# Fitting a minibinder to the oily patch and charged rim of a MerR-type protein

The site on this target, an HTH MerR-type domain-containing protein from Pleurocapsales, mixes two kinds of chemistry. Nonpolar side chains lie among lysines, arginines and acidic residues, so a binder has to cover an oily surface without stranding the nearby charges away from water.

Target sequence: MASLLIMGEAFFTSTEASKITGCSRRQLQYWRRQGVVVPTVNPGGKGRNVYYSESDLLILAVMEYLLSIGLNFDTSLTALNILMTKNLFLSAKSWTKDQTRLMFFLSLDNEEVRLENFNVELAKQKLEEGYPVIPFCCDRIYDKLQSNLKYFHQGQSDISCRENN

Starting design, a 77-residue minibinder: DDDDDDEEEDEATRQLRKRVIEALLEKFAETGSLAEMRREYKRIMAGLSEKQARKLRRAKHRRGAIGLRALRKLLAR

The binder's helix 1 laid Leu25 and Phe28 across a target patch that included Phe118, Val120, Leu127 and Pro135. Its helix 4 set Ala70 against the target's Pro132, and Leu74 against the target's Ile69 and Ile134.

All structures and effects described here were calculated, with none measured by experiment. Every mutation was made in the binder, and each candidate was built from and compared with the current lead, initially the starting design.

## Helix 1 and the nonpolar patch

Changing lysine 18 to valine, leucine 25 to valine and phenylalanine 28 to glutamine made predicted binding far weaker. The candidate could not be placed reliably on the target. Lys18 had only grazed the surface, but Leu25 had touched the target's Phe118, Val120, Ala123, Lys124 and Leu127, and Phe28 its Arg101, Phe118, Pro135, Phe136 and Cys137. Shortening one and making the other polar plausibly undermined this packing, although the mutations were not tested separately.

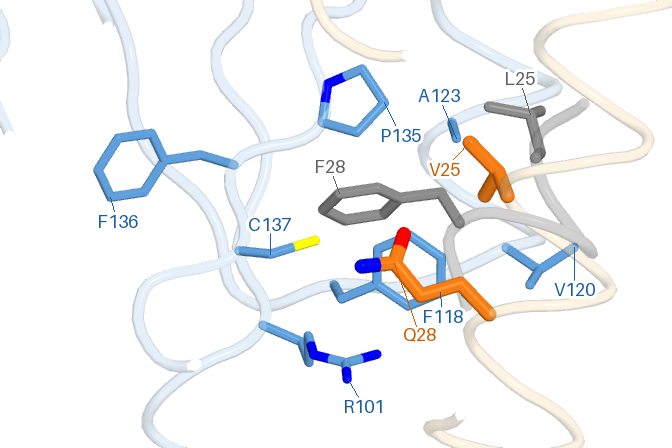
Leucine 25 to valine and phenylalanine 28 to glutamine near the target's Phe118, Val120 and Pro135, with old side chains gray, new ones orange and target residues blue. Only one of the repeated predictions is pictured each time, with dashes for its possible hydrogen bonds; the text counts only contacts that most of the models share.

Relative to the current lead, isoleucine 21 to arginine gave a much poorer predicted binder, again with no trustworthy model of the complex. Ile21 had only brushed the target's Leu127. A long, positive side chain may have been hard to accommodate beside that leucine and the target's positive Lys124.

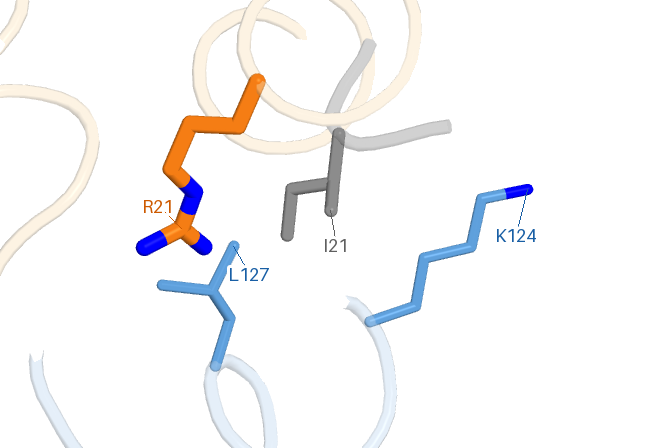
Isoleucine 21 to arginine, with the target's Lys124 and Leu127.

## Helix 4 and the loops

With serine 33 to aspartate and leucine 74 to phenylalanine, modelled binding was roughly preserved. In the loop after helix 1, Ser33 had hardly reached the target's Arg140, whereas aspartate packed against it and formed a salt bridge. Phe74 met the target's Ile69 and Ile134 just as leucine had. An exposed salt bridge may do little more than repay the cost of displacing water, or the two mutations may have offset each other. Neither was kept.

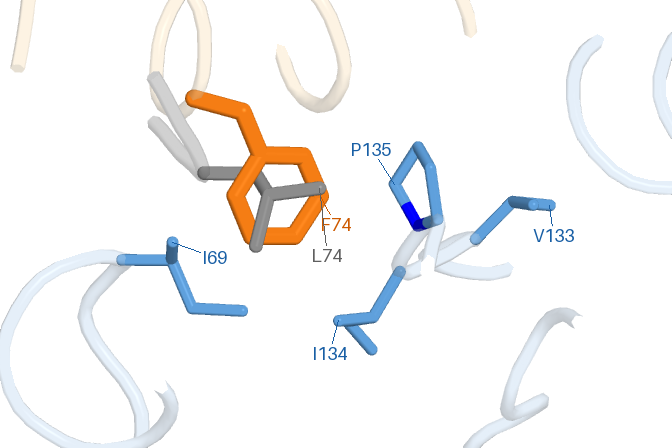
Leucine 74 to phenylalanine, with the target's Ile69, Val133, Ile134 and Pro135.

The leucine 68 to phenylalanine variant was a keeper, predicted to bind better. Neither side chain at this helix 4 position made lasting contact with the target. Elsewhere, the binder's Arg17 gained a salt bridge to the target's Glu128, and Gly64 formed a backbone hydrogen bond with the same residue, while Leu34 left the target's Tyr65. The effect was presumably indirect, perhaps through the ring adjusting how the binder's helices sat together. This candidate became the current lead.

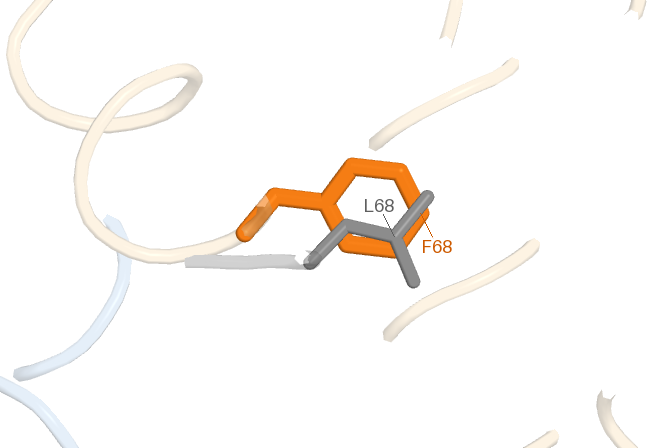
Leucine 68 to phenylalanine, with no target residue near enough to be drawn.

Following leucine 74 to isoleucine, the complex showed essentially unchanged predicted binding. Both isomers rested on the target's Ile134, and the binder's Leu25 regained contact with the target's Leu127. Position 74 seemed tolerant of different large nonpolar shapes, and the lead stayed as it was.

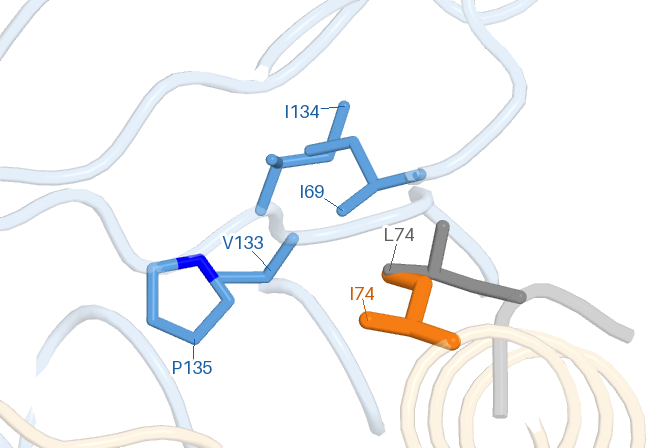
Leucine 74 to isoleucine, with the target's Ile69, Ile134 and Pro135.

Combining glycine 32 to leucine, serine 33 to asparagine and arginine 77 to lysine weakened computed binding greatly. Leu32 packed against the target's Lys97 and Arg101, but Asn33 lost the serine's faint touch on Arg140, and Lys77 lost the arginine's contact with the target's Gly70. The binder shifted, gaining some packing elsewhere while Phe28 left the target's Pro135 and the Arg17 salt bridge broke. Glycine permits backbone angles that leucine resists, so loop strain was one possible cause.

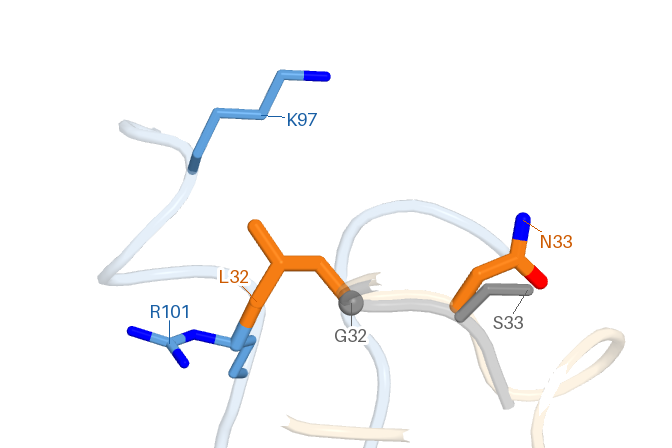
Glycine 32 to leucine and serine 33 to asparagine near the target's Lys97 and Arg101, with the old binder laid onto the new pose.

## Where helices 1 and 4 meet the target's helix

Isoleucine 21 to leucine made the design a poorer predicted binder than the current lead. Leucine packed on the target's Leu127, which isoleucine had only skimmed. However, the binder's Leu71 lost its own contact with Leu127, and Leu25 lost the target's Val120. The new contact apparently came at its neighbours' expense, which is why a mutation must be judged across the whole interface.

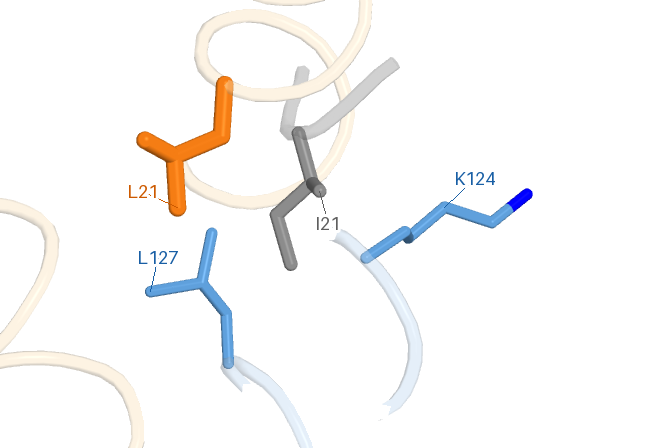
Isoleucine 21 to leucine, with the target's Lys124 and Leu127.

Under leucine 25 to isoleucine, phenylalanine 28 to tyrosine and leucine 71 to alanine, predicted binding was severely impaired. No dependable pose emerged. The original residues had covered the target's patch from Phe118 and Cys137 across to Leu127. The mutations moved a branch closer to the backbone, brought a hydroxyl to a nonpolar surface and removed most of a side chain. Any of these could have spoiled the fit.

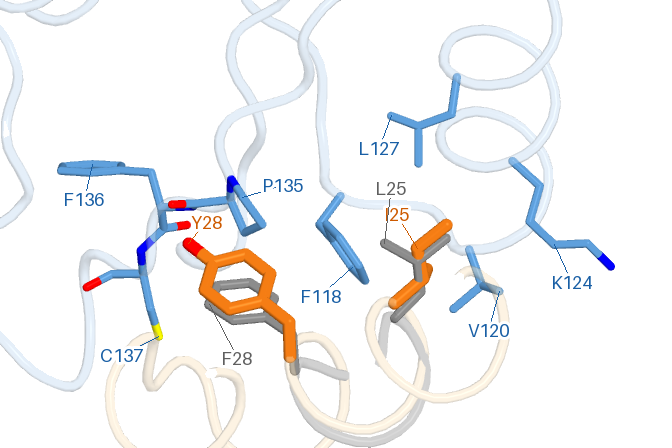
Phenylalanine 28 to tyrosine and leucine 25 to isoleucine, laid onto the earlier design's pose near the target's Phe118, Val120, Leu127 and Pro135.

The variant carrying glutamate 26 to arginine, lysine 27 to valine and leucine 74 to isoleucine was predicted to bind better and became the current lead. Arg26 kept the glutamate's packing on the target's Val120 and added a salt bridge to its Glu121. Position 27 stayed clear of the target, while Ile74 touched the target's Ile69 as well as Ile134. The binder's Lys18 and Leu34 also picked up the target's Glu128 and Tyr65, respectively. Since Ile74 alone had been neutral, the charge reversal was an attractive explanation, but it was not isolated.

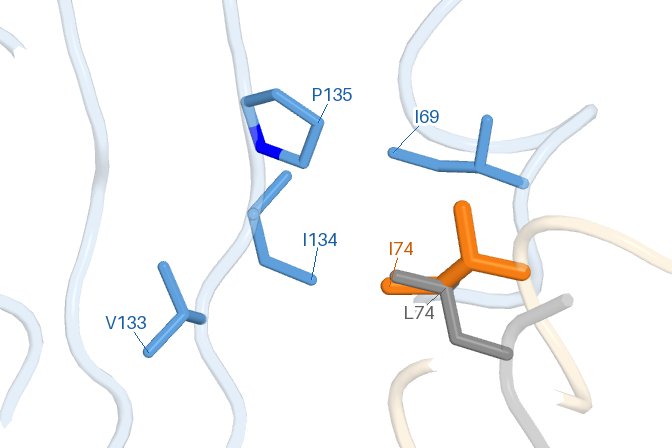
Leucine 74 to isoleucine, shown with the target's Ile69, Val133 and Ile134.

After isoleucine 21 to leucine and arginine 77 to lysine, the modelled complex showed greatly impaired binding. Leu21 again packed on the target's Leu127. Arg77 had lain against the target's Ser68, Ile69 and Gly70, and lysine held none of them. The binder's Thr31 also lost its backbone hydrogen bond to the target's Arg140, and Leu34 lost Tyr65. Leu21 alone had cost less on an earlier lead, hinting that arginine's broad, flat tip offered something lysine's matching charge could not.

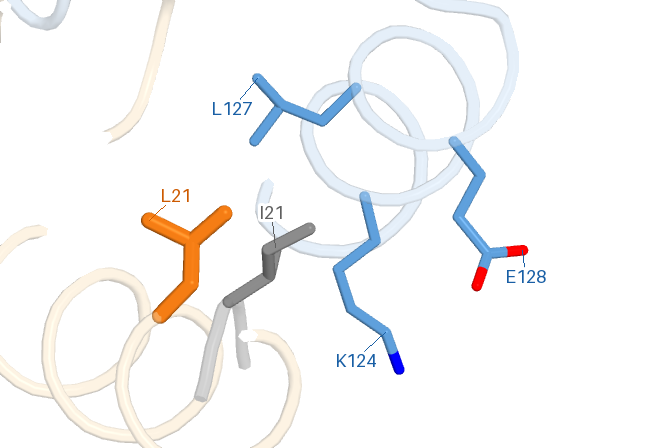
Isoleucine 21 to leucine, with the target's Lys124, Leu127 and Glu128.

Glutamate 22 to phenylalanine made expected binding much weaker. Glu22 had formed a salt bridge with the target's Lys124, despite lying near the like-charged Glu121. The ring packed on the target's Val120, Lys124 and Leu127 but could not pair with a charge. The binder shifted, making new contacts while Arg17 and Lys18 lost the target's Glu128 and Leu25 lost Val120. The added nonpolar surface seemed a poor trade for the salt bridge and the earlier alignment.

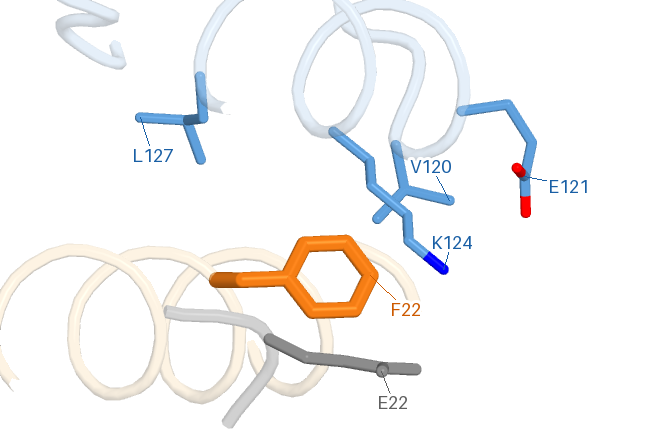
Glutamate 22 to phenylalanine, with the target's Val120, Glu121, Lys124 and Leu127.

Compared with the current lead, phenylalanine 28 to methionine with isoleucine 74 to valine produced a far poorer predicted binder. Met28 retained the target's Phe118 and Pro135 but not Phe136 or Cys137. Val74 retained the target's Ile69 but not Ile134. The binder's Arg26 also slipped off Val120, and Thr31 lost its hydrogen bond. Both replacements were nonpolar, so the problem was probably size and shape.

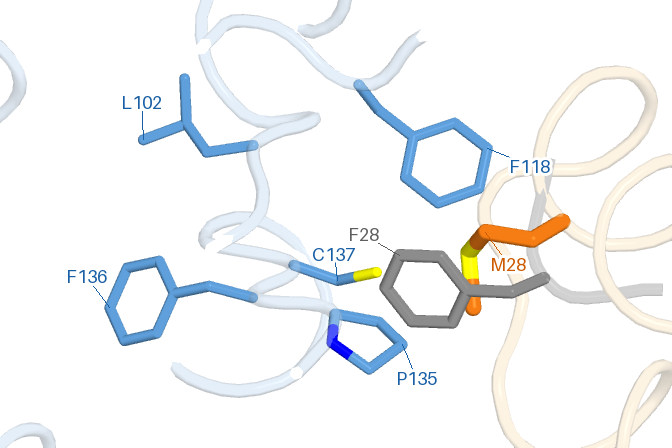
Phenylalanine 28 to methionine, with the target's Phe118, Pro135, Phe136 and Cys137.

With glycine 67 to glutamate and leucine 71 to methionine, computed binding was heavily impaired. Gly67 had sat lightly against the target's Leu127, Gly130 and Tyr131, whereas glutamate pressed on Leu127 and Pro132. Met71 traded the leucine's contact with Leu127 for the target's Pro135. The binder's Arg17, Lys18 and Gly64 all lost their links to the target's Glu128. A charged side chain in this close, largely nonpolar spot may have pushed helix 4 out of place, though methionine could share the blame.

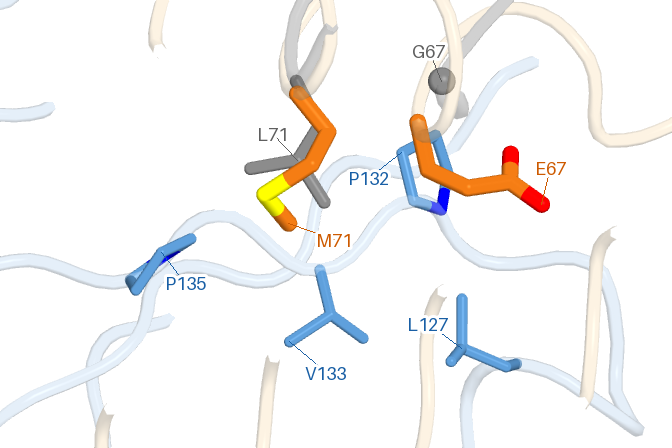
Glycine 67 to glutamate and leucine 71 to methionine near the target's Leu127, Pro132 and Pro135, with the old binder laid onto the new pose.

## The polar rim

The variant with alanine 29 to tyrosine and serine 33 to tyrosine was predicted to bind better and took over as the current lead. Tyr29 kept the alanine's contact with the target's Phe118 and its backbone hydrogen bond to Arg101. It added packing on the target's Lys97 and Arg101 and a hydrogen bond to Asp98. Tyr33 lay on the target's Arg140, as serine had in the preceding lead. The binder's Glu30 gained a salt bridge to Lys97, while Arg17 lost its own to Glu128. Tyrosine plausibly suited this rim because its ring can rest on long basic side chains while its hydroxyl finds a polar partner.

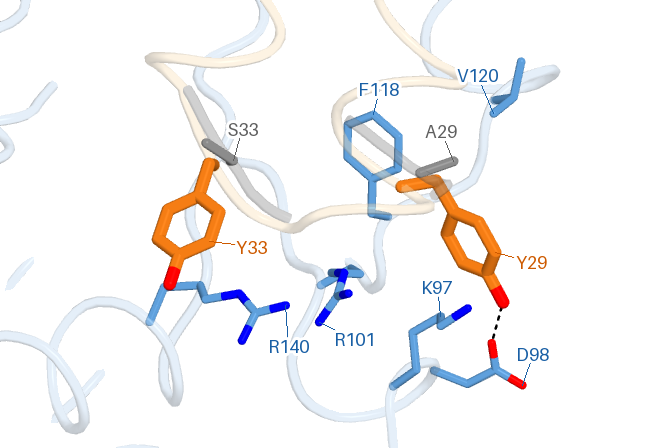
Alanine 29 to tyrosine and serine 33 to tyrosine, with the target's Lys97, Asp98, Arg101, Phe118 and Arg140.

Following phenylalanine 28 to tryptophan, tyrosine 29 to alanine and alanine 35 to glutamate, the complex showed impaired predicted binding. Trp28 met the same target residues as phenylalanine, and position 35 remained off the interface. Ala29 gave up the tyrosine's added contacts, and the binder's Glu30 lost its bonds to the target's Lys97 and Arg101. Arg17 recovered its salt bridge, but Arg77 left the target's Ser68. The result fitted a useful role for Tyr29 without proving it.

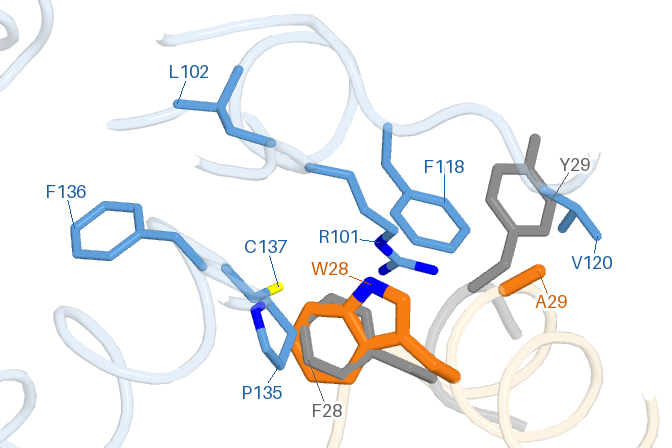
Phenylalanine 28 to tryptophan and tyrosine 29 to alanine, with the target's Arg101, Phe118, Pro135 and Cys137.

Together, glutamate 22 to asparagine, leucine 34 to isoleucine and glycine 64 to histidine made predicted binding far weaker. Asn22 replaced the salt bridge to the target's Lys124 with a hydrogen bond, while Ile34 packed more fully on the target's Tyr65 and Pro135. His64 lost the glycine's backbone hydrogen bond to the target's Glu128. The binder's Arg63 lost its backbone bond to the target's Gly130, and Leu25 and Leu71 both left Leu127. Lost charge pairing and crowding at helix 4 were both plausible causes.

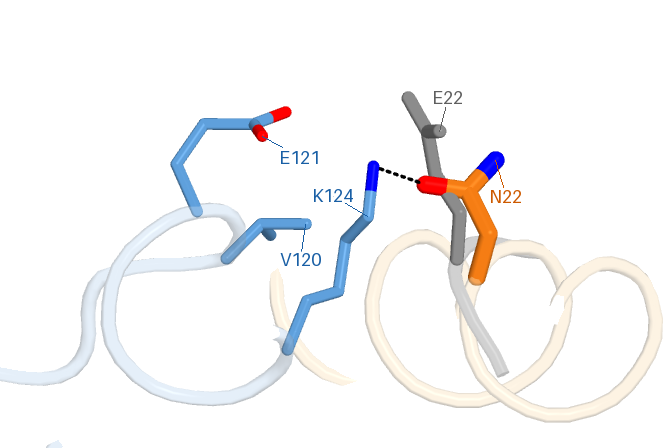
Glutamate 22 to asparagine, with the target's Val120, Glu121 and Lys124.

## What the target wants from a binder

The best design carried Arg26, Val27, Tyr29, Tyr33, Phe68 and Ile74. It was predicted to bind far better than the starting design, with a confidently modelled interface.

Final sequence: DDDDDDEEEDEATRQLRKRVIEALLRVFYETGYLAEMRREYKRIMAGLSEKQARKLRRAKHRRGAIGFRALRKILAR

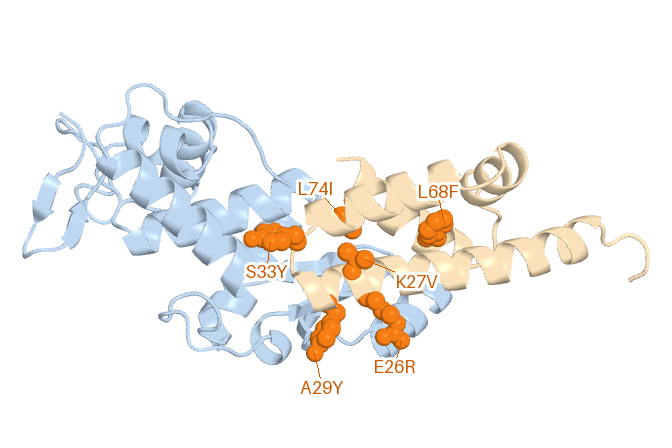
The whole final complex, with the target pale blue, the binder pale orange and side chains that differ from the start as orange spheres.

The predictions favored a closely fitted nonpolar core. The binder's Leu25 and Phe28 covered the target's patch around Phe118, Ile21 and Leu71 met its Leu127, and Ile74 spanned its Ile69 and Ile134. Position 74 also accepted leucine or phenylalanine. Away from the target, Phe68 seemed to help indirectly.

At the rim, they favored complementary charges and rings: binder Glu22 against target Lys124, Arg26 against Glu121, Glu30 against Lys97, Tyr29 beside Asp98 and Arg101, and Tyr33 on Arg140. They also favored keeping Arg77 and the glycines at 32, 64 and 67, although most of these preferences came from combined mutations.

The changes to avoid, by these predictions, were arginine or leucine at 21, loss of the negative charge at 22, smaller or more polar core residues, and bulk where helix 4 came close to the target's backbone. New contacts often failed to pay when established ones were lost alongside them.